Student: How does a small helical binder grip a site where greasy side chains lie among charged and polar ones?

Tutor: It has to cover the nonpolar surface without stranding polar groups away from water or a partner. Here that surface belongs to an FCD domain-containing protein from an unclassified Streptomyces. All structures and binding outcomes we discuss are computed, not measured.

Student: The target sequence is: MALPSAEDVAELDSLRGALEDLAVRQVIARASDEDLASLAKTADMMERAVDAHEMVRCDIAFHDAVFAAAGHQRLADAWDGIRCQVHLFLLTRIGLTTEGYLDCIPREHRELVAALRARDTEAALELFATHRRHAVEVVVGATDLG

The starting minibinder is: MSKSELKRKLRQIKRFLKMLRIAIVVVIRRYKKSLKGEGDYSEKEAIRSLEDIGEQVEEFIKMIEQ

Predicted starting complex, target first:
């Protein structure tokens, strides 16, 4: 059962990355401290996730909240256009392995929130990129996809 | 709907279907490994995975119908 395709995953990832980079810049430039506190609450829900499936839902909800806080309607529309694919991608990721997933994802999101609250653009962009790369490496590196 | 809009929707559907196929195949492969005693993937977990995948199909249909 041959599968596509590191190419399909790479295209989704690069588009997601471009959208998230703009969202991060918009949040840091424009979101109120109250908006950032609301973002932090969304990330806190991950601490309560009881399994990897719930963690994926929380991860998507966190990114939904980041795009909402960016205050950029066309950007939010673009995210809406790919969010189901990203959700399926994350379900693929946890379907390959859940090893380390529950341990690392809440910490990564706490770090993302801290960088956003500090309004540290370079740190936030790098942390979002690293966060995306972890899931991509699992999916692209899986020999079972071939 | 213009031809260009129709083509755009068809590309969206194709991309979604590619990701959907992958998610389903991974569930099937992981469950088959579990039946052979390789790994830790119960029937309940497989059903949960398929339910989550189905929810994304429903969300995608809503999006494309807007």
């Amino acid at each position: 059962m041959a599968l596509p395709s590191a190419e399909d995953v790479a295209e989704l990832d690069s588009l997601r990355g471009a959208l998230e980079d703009l969202a991060v810049r918009q949040v840091i430039a424009r979101a109120s401290d109250e908006d950032l506190a609301s973002l932090a609450k969304t990330a806190d829900m991950m601490e309560r996730a009881v399994d990897a499936h719930e963690m994926v839902r929380c991860d998507i909800a966190f990114h939904d909240a980041v795009f909402a806080a960016a205050g950029h309607q066309r950007l939010a529309d673009a995210w809406d256009g790919i969010r189901c694919q990203v959700h399926l991608f994350l379900l693929t990721r946890i379907g390959l392995t859940t090893e380390g997933y529950l341990d690392c994802i809440p910490r990564e999101h706490r770090e993302l929130v801290a960088a956003l609250r500090a309004r540290d653009t370079e740190a936030a962009l790098e942390l979002f990129a690293t966060h995306r790369r972890h899931a991509v490496e699992v999916v692209v590196g899986a020999t079972d996809l071939g | 709907m213009s031809k260009s809009e129709l083509k755009r929707k068809l590309r969206q559907i194709k991309r979604f279907l590619k990701m959907l196929r992958i998610a389903i195949v991974v569930v099937i492969r992981r469950y088959k490994k579990s039946l052979k005693g390789e790994g830790d993937y119960s029937e309940k977990e497989a059903i949960r995975s398929l339910e989550d995948i189905g929810e994304q199909v429903e969300e995608f249909i809503k999006m494309i119908e807007q």

Each step edits the reference, the best binder so far. What about Arg48 to Glu with Phe60 to Gly?

Tutor: Arg48 forms a salt bridge with target Asp51 and leans on target His53; Phe60 rests on target Cys84. Predicted affinity falls. Glu48 puts a negative charge beside Asp51, while Gly60 nearly loses Cys84 and is a poor helix former. Either could be responsible.

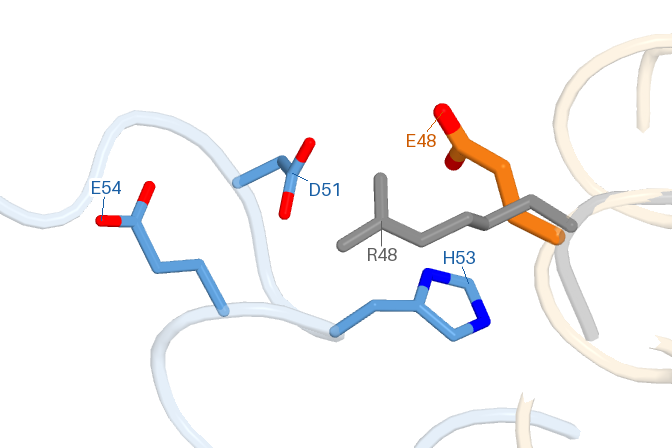
Arg48 to Glu near target Asp51, His53 and Glu54, with the old side chain gray, the new one orange and target residues blue. In every panel, a dashed line is a polar contact in that particular model; only those that persist from model to model count as bonds in the text.

Student: And Glu55 to Asp with Gln56 to Phe?

Tutor: Glu55 pairs with target Arg57. Gln56 hydrogen-bonds to target His87 and lies against target Leu88. The step is predicted to be strongly deleterious, leaving no reliable binding pose. Asp may be too short for the salt bridge, and Phe cannot replace the amide's hydrogen bond.

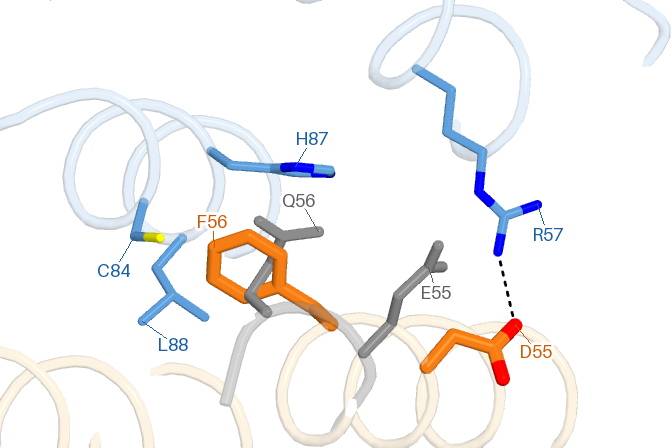
Gln56 to Phe and Glu55 to Asp, with target Arg57, Cys84, His87 and Leu88.

Student: How about Arg30 to Lys with Glu45 to Ile?

Tutor: Arg30 hydrogen-bonds to the backbone of target Ile94, and Glu45 grazes target His53. This is expected to be a much weaker binder, and its placement is uncertain. Lys keeps the charge but may miss the backbone bond; Ile45 could equally be at fault.

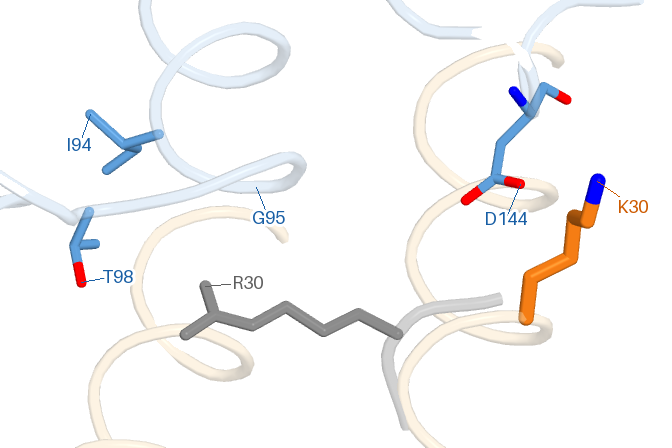
Arg30 to Lys, overlaid on the reference pose near target Ile94 and Gly95.

Student: What happens with Ser49 to Asp and Glu55 to Ala?

Tutor: Ser49 hydrogen-bonds to target His53, and Glu55 has its salt bridge to target Arg57. Predicted affinity falls sharply. Asp49 still bonds to His53, but Ala55 has no lasting contact. The missing bridge is a plausible cause, as is crowding another acid beside binder Asp52.

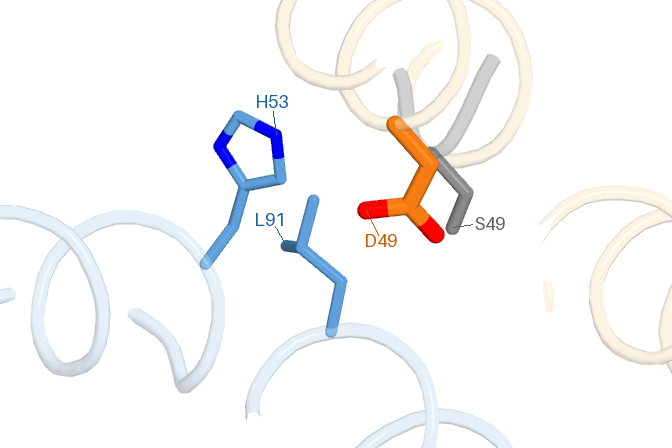
Ser49 to Asp, with target His53 and Leu91.

Student: And Arg29 to Lys with Met63 to Gln?

Tutor: Arg29 bonds to the backbone of target Met1, while Met63 sits on target Gly81. The pair is predicted to be neutral, so the reference stays. Lys29 only brushes target Gly146, and Gln63 bonds to the backbone of target Asp80. A loss and a gain may cancel, or both may be minor.

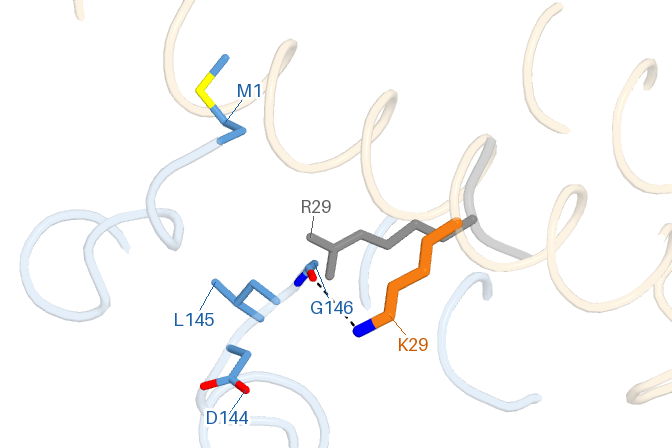
Arg29 to Lys, with target Met1, Leu145 and Gly146.

Student: What does Leu17 to Ser do alone?

Tutor: Leu17 has no persistent contact with the target. Predicted affinity is essentially unchanged, and the edit is not kept. Ser17 makes no contact either, which probably explains the indifference.

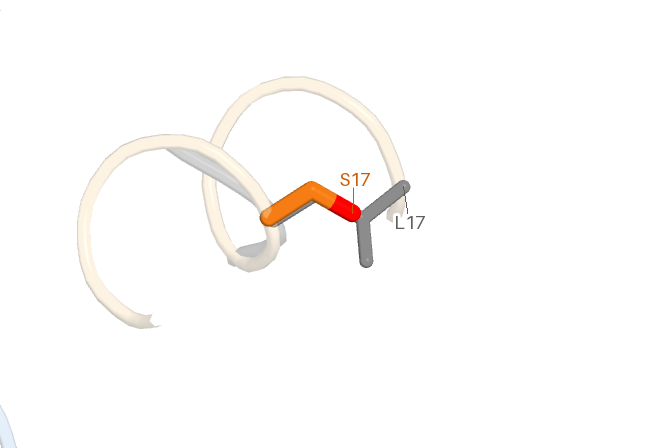
Leu17 to Ser, with no target residue near enough to draw.

Student: How do Ala23 to Asn and Phe60 to Leu fare?

Tutor: Ala23 lightly touches target Leu88 and Thr92, and Phe60 covers target Cys84. Together the edits are predicted to be highly deleterious, with no dependable pose. Asn may force a larger, polar group into tight quarters, or Leu may substitute poorly for the ring.

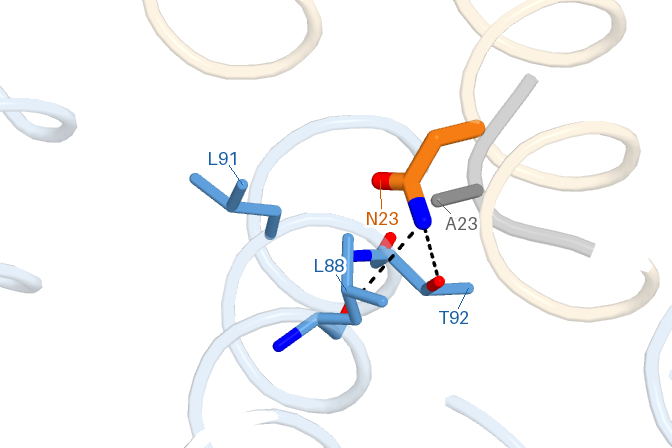
Ala23 to Asn, with target Leu88, Leu91 and Thr92.

Student: What about Ile22 to Leu?

Tutor: Ile22, in the binder's first helix, nestles against target Pro4 and Thr92. The edit is predicted to be beneficial, and this becomes the reference. Leu22 touches the same partners, so the contacts don't explain the gain. Leucine branches farther from the backbone, and may fit better or steady the helix.

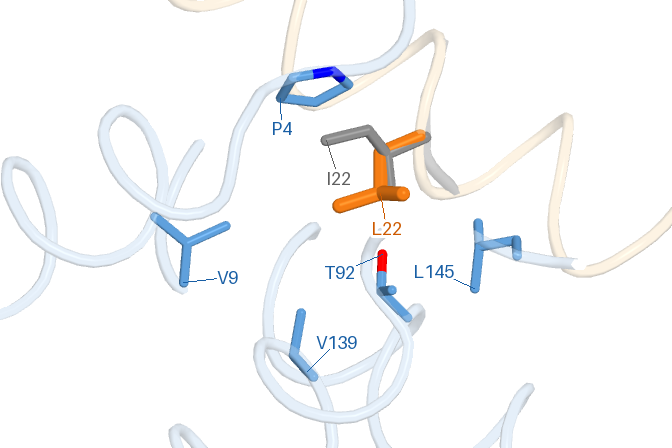
Ile22 to Leu, with target Pro4, Val9, Thr92, Val139 and Leu145.

Student: And Phe16 to Tyr with Glu59 to Gly?

Tutor: Phe16 lies across target Cys84 and Leu88, while Glu59 skims Cys84. A far weaker binder is expected. Tyr16 keeps both partners and Gly59 has none, so the contacts say little. The added hydroxyl may be costly to bury, or glycine may loosen the second helix.

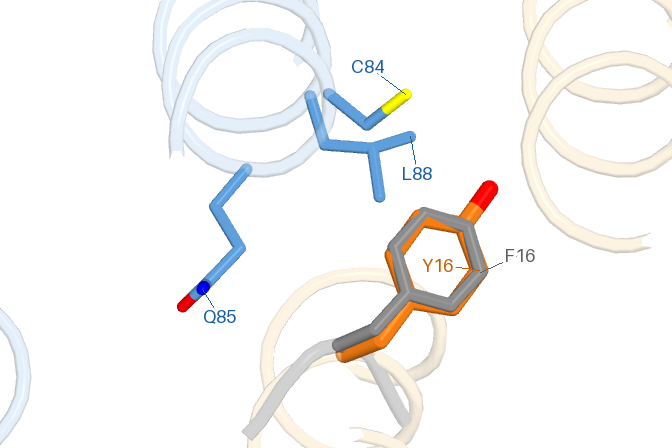
Phe16 to Tyr, with target Cys84, Gln85 and Leu88.

Student: Suppose Leu17 to Ser is combined with Met63 to Gln?

Tutor: Leu17 is off the interface, and Met63 rests on target Gly81. Predicted affinity rises, and both edits enter the reference. Gln63 adds a hydrogen bond to the backbone of Gly81, Ser17 meets target Met1, and binder Lys18 and Met19 gain contacts with target Leu3 and Pro4, respectively. These may all help, but each edit appeared earlier in a neutral step, so neither earns the credit alone.

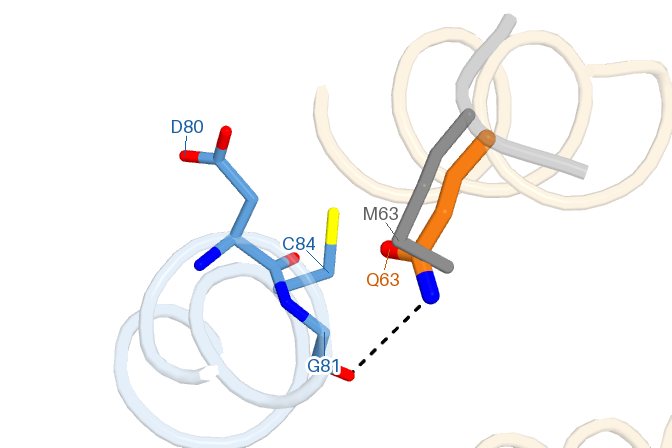
Met63 to Gln, with target Asp80, Gly81 and Cys84.

Student: What of Leu20 to Met with Ala23 to Lys?

Tutor: Both old residues graze target Leu88, and Ala23 also grazes target Thr92. Predicted affinity drops steeply, and no trustworthy pose emerges. As with Asn, a larger polar residue at 23 may not fit, although both came with a second edit.

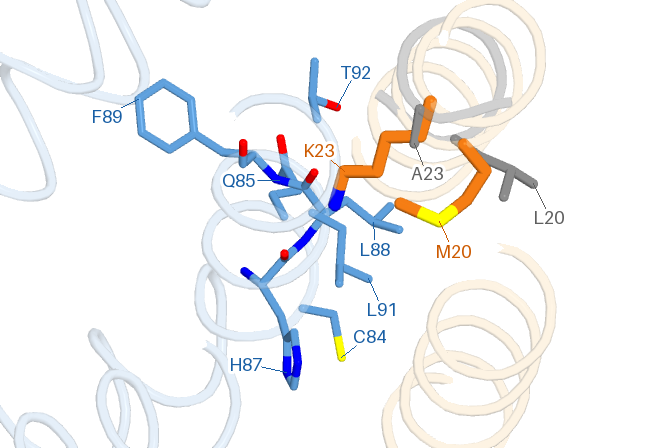
Ala23 to Lys and Leu20 to Met, overlaid on the reference pose near target Leu88, Leu91 and Thr92.

Student: And Met19 to Gly?

Tutor: Met19 reaches among target Pro4, Gln85, Leu88 and Phe89. Replacing it is predicted to be deleterious. Gly19 makes only glancing contacts, so it probably leaves a nonpolar hollow unfilled, besides making the helix more flexible.

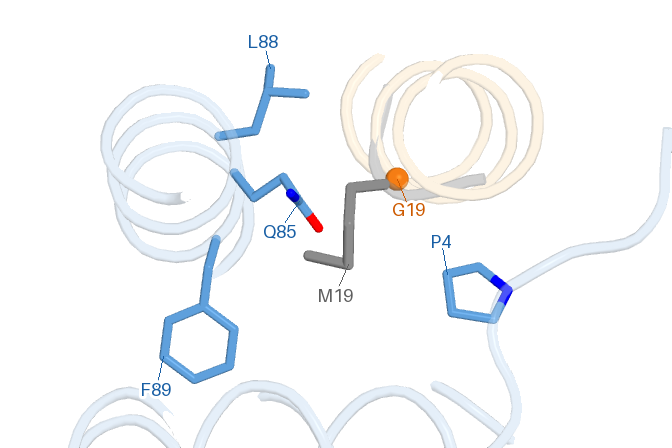
Met19 to Gly, with target Pro4, Gln85, Leu88 and Phe89.

Student: How about Lys18 to Tyr with Gln63 to Ala?

Tutor: Lys18 runs along target Ala2, Leu3 and Pro4 and forms a salt bridge with target Asp8. Gln63 bonds to the backbone of target Gly81. The result is expected to be a weaker binder. Tyr18 retains only Pro4, and Ala63 loses touch with the target. Either missing polar link could account for it.

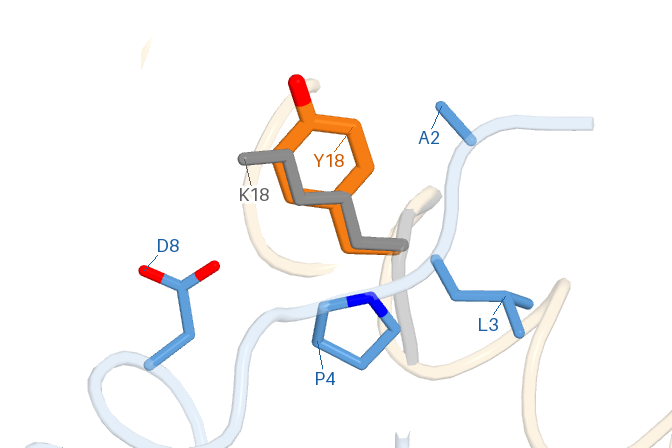
Lys18 to Tyr, with target Ala2, Leu3, Pro4 and Asp8.

Student: And Leu22 to Tyr with Ala23 to Val?

Tutor: Leu22 contacts target Leu3, Pro4, Thr92 and Ala142; Ala23 just reaches target Leu88 and Thr92. Predicted affinity falls. Tyr22 hydrogen-bonds to target Asp8 but leaves Thr92 and Ala142, while Val23 presses on target Leu91 and Thr92. Binder Lys18 and Met19 both lose Pro4, suggesting that the added bulk displaces useful neighbors.

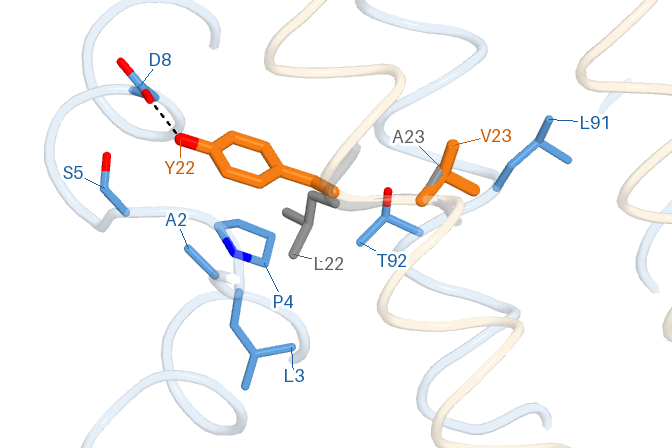
Leu22 to Tyr and Ala23 to Val, with target Leu3, Pro4, Asp8, Leu91 and Thr92.

Student: What about Arg21 to Ala with Ser49 to Ile?

Tutor: Arg21 bonds to the backbone of target Met1 and touches target Leu3. Ser49 hydrogen-bonds to target His53. This is expected to be a stronger binder, and it becomes the reference. Ala21 hardly reaches the target, Ile49 lies against His53, and binder Asp52 now hydrogen-bonds to that histidine. Nonpolar cover plus a new polar partner may suit the ring, though Ala21 could also help by favoring a helix.

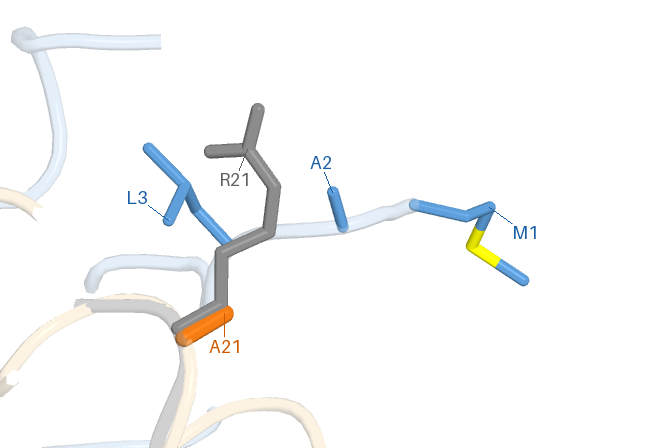
Arg21 to Ala, with target Met1, Ala2 and Leu3.

Student: And Leu22 to Asn?

Tutor: Leu22 sits between target Pro4 and Thr92. The edit is predicted to be deleterious. Asn22 touches target Leu3 and Pro4 but lets go of Thr92. Since its size is similar, the likely trouble is a polar amide in mostly nonpolar surroundings.

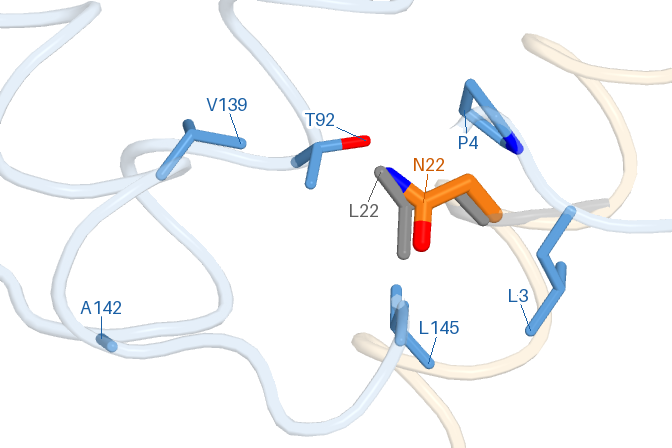
Leu22 to Asn, with target Leu3, Pro4, Thr92 and Val139.

Student: How about Leu22 to Met with Ile49 to Ala?

Tutor: Leu22 again starts against target Pro4 and Thr92, and Ile49 against target His53. Predicted affinity goes down. Met22 keeps those partners and extends to target Val139, Ala142, Thr143 and Leu145. Ala49, however, almost loses His53, and binder Asp52 loses target His87. Those losses may outweigh the extra reach, or flexible Met may itself be a poorer fit.

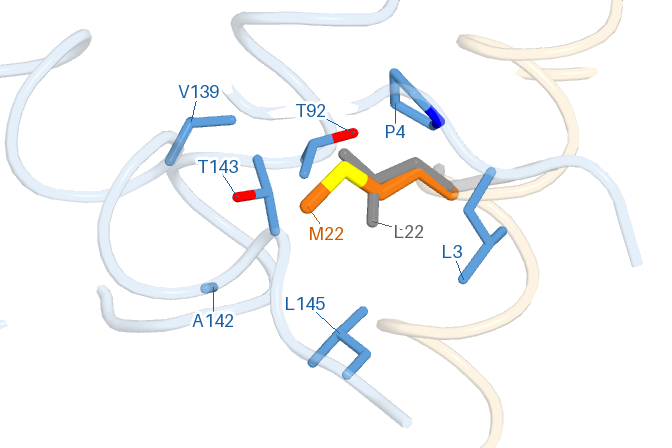
Leu22 to Met, with target Pro4, Thr92, Val139, Ala142, Thr143 and Leu145.

Student: What does Phe60 to Asp do?

Tutor: In this reference, Phe60 only brushes target Cys84. The edit is predicted to be severely deleterious. Asp60 touches Cys84, forms a salt bridge with target Arg83 and hydrogen-bonds to target His87, but binder Asp52 loses His87 and binder Arg30 loses target Ile94. The new bonds may not repay the cost of taking a charge out of water. The ring may also support the binder's own fold, which would fit the steps with Gly and Leu here.

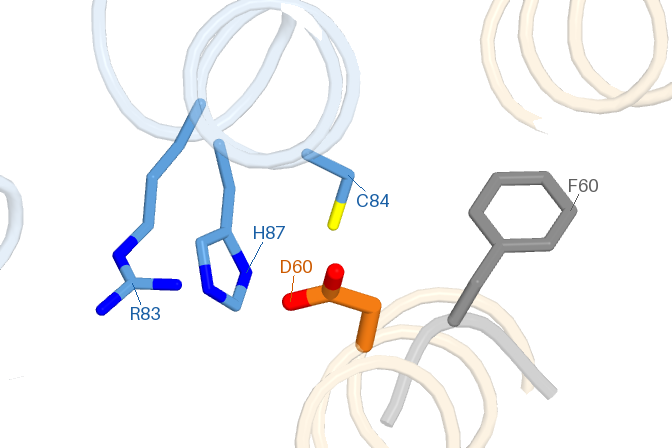
Phe60 to Asp near target Arg83, Cys84 and His87, with the old binder overlaid on the new pose.

Student: Which design comes out best overall?

Tutor: The one carrying Leu17 to Ser, Arg21 to Ala, Ile22 to Leu, Ser49 to Ile and Met63 to Gln. It is expected to be a much stronger binder than the start, and its interface is modelled with confidence.

Its sequence is: MSKSELKRKLRQIKRFSKMLALAIVVVIRRYKKSLKGEGDYSEKEAIRILEDIGEQVEEFIKQIEQ

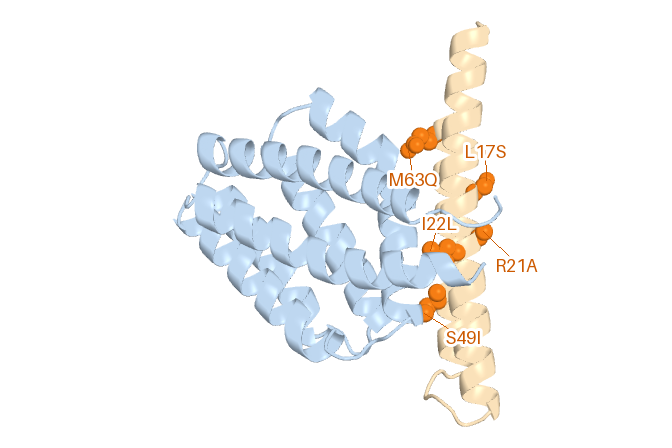
The final complex, with the target pale blue, the binder pale orange and side chains that differ from the start as orange spheres.

Student: So what does this target want from a binder?

Tutor: The predictions favor a nonpolar center: binder Phe16, Met19 and Ile53 around target Leu88, with Leu22 and Val26 by target Thr92. Single edits support a substantial side chain at 19, Leu over Ile or Asn at 22, and Phe over Asp at 60.

Around that center, the favored design matches charges, pairing binder Lys18 with target Asp8, Arg48 with target Asp51, and Glu55 with target Arg57. Binder Asp52 bonds to target His53 and His87, Gln56 also bonds to His87, and Ile49 covers His53. Binder Arg30 and Gln63 reach the target's backbone. Support for these positions is less direct, coming from paired edits or modelled contacts alone.

The predictions argue against glycine in the helices, enlarging Ala23, and breaking or reversing those charge pairs, again mostly from paired edits. They also discourage swapping nonpolar residues at 22 or 60 for polar ones, even where a new bond forms.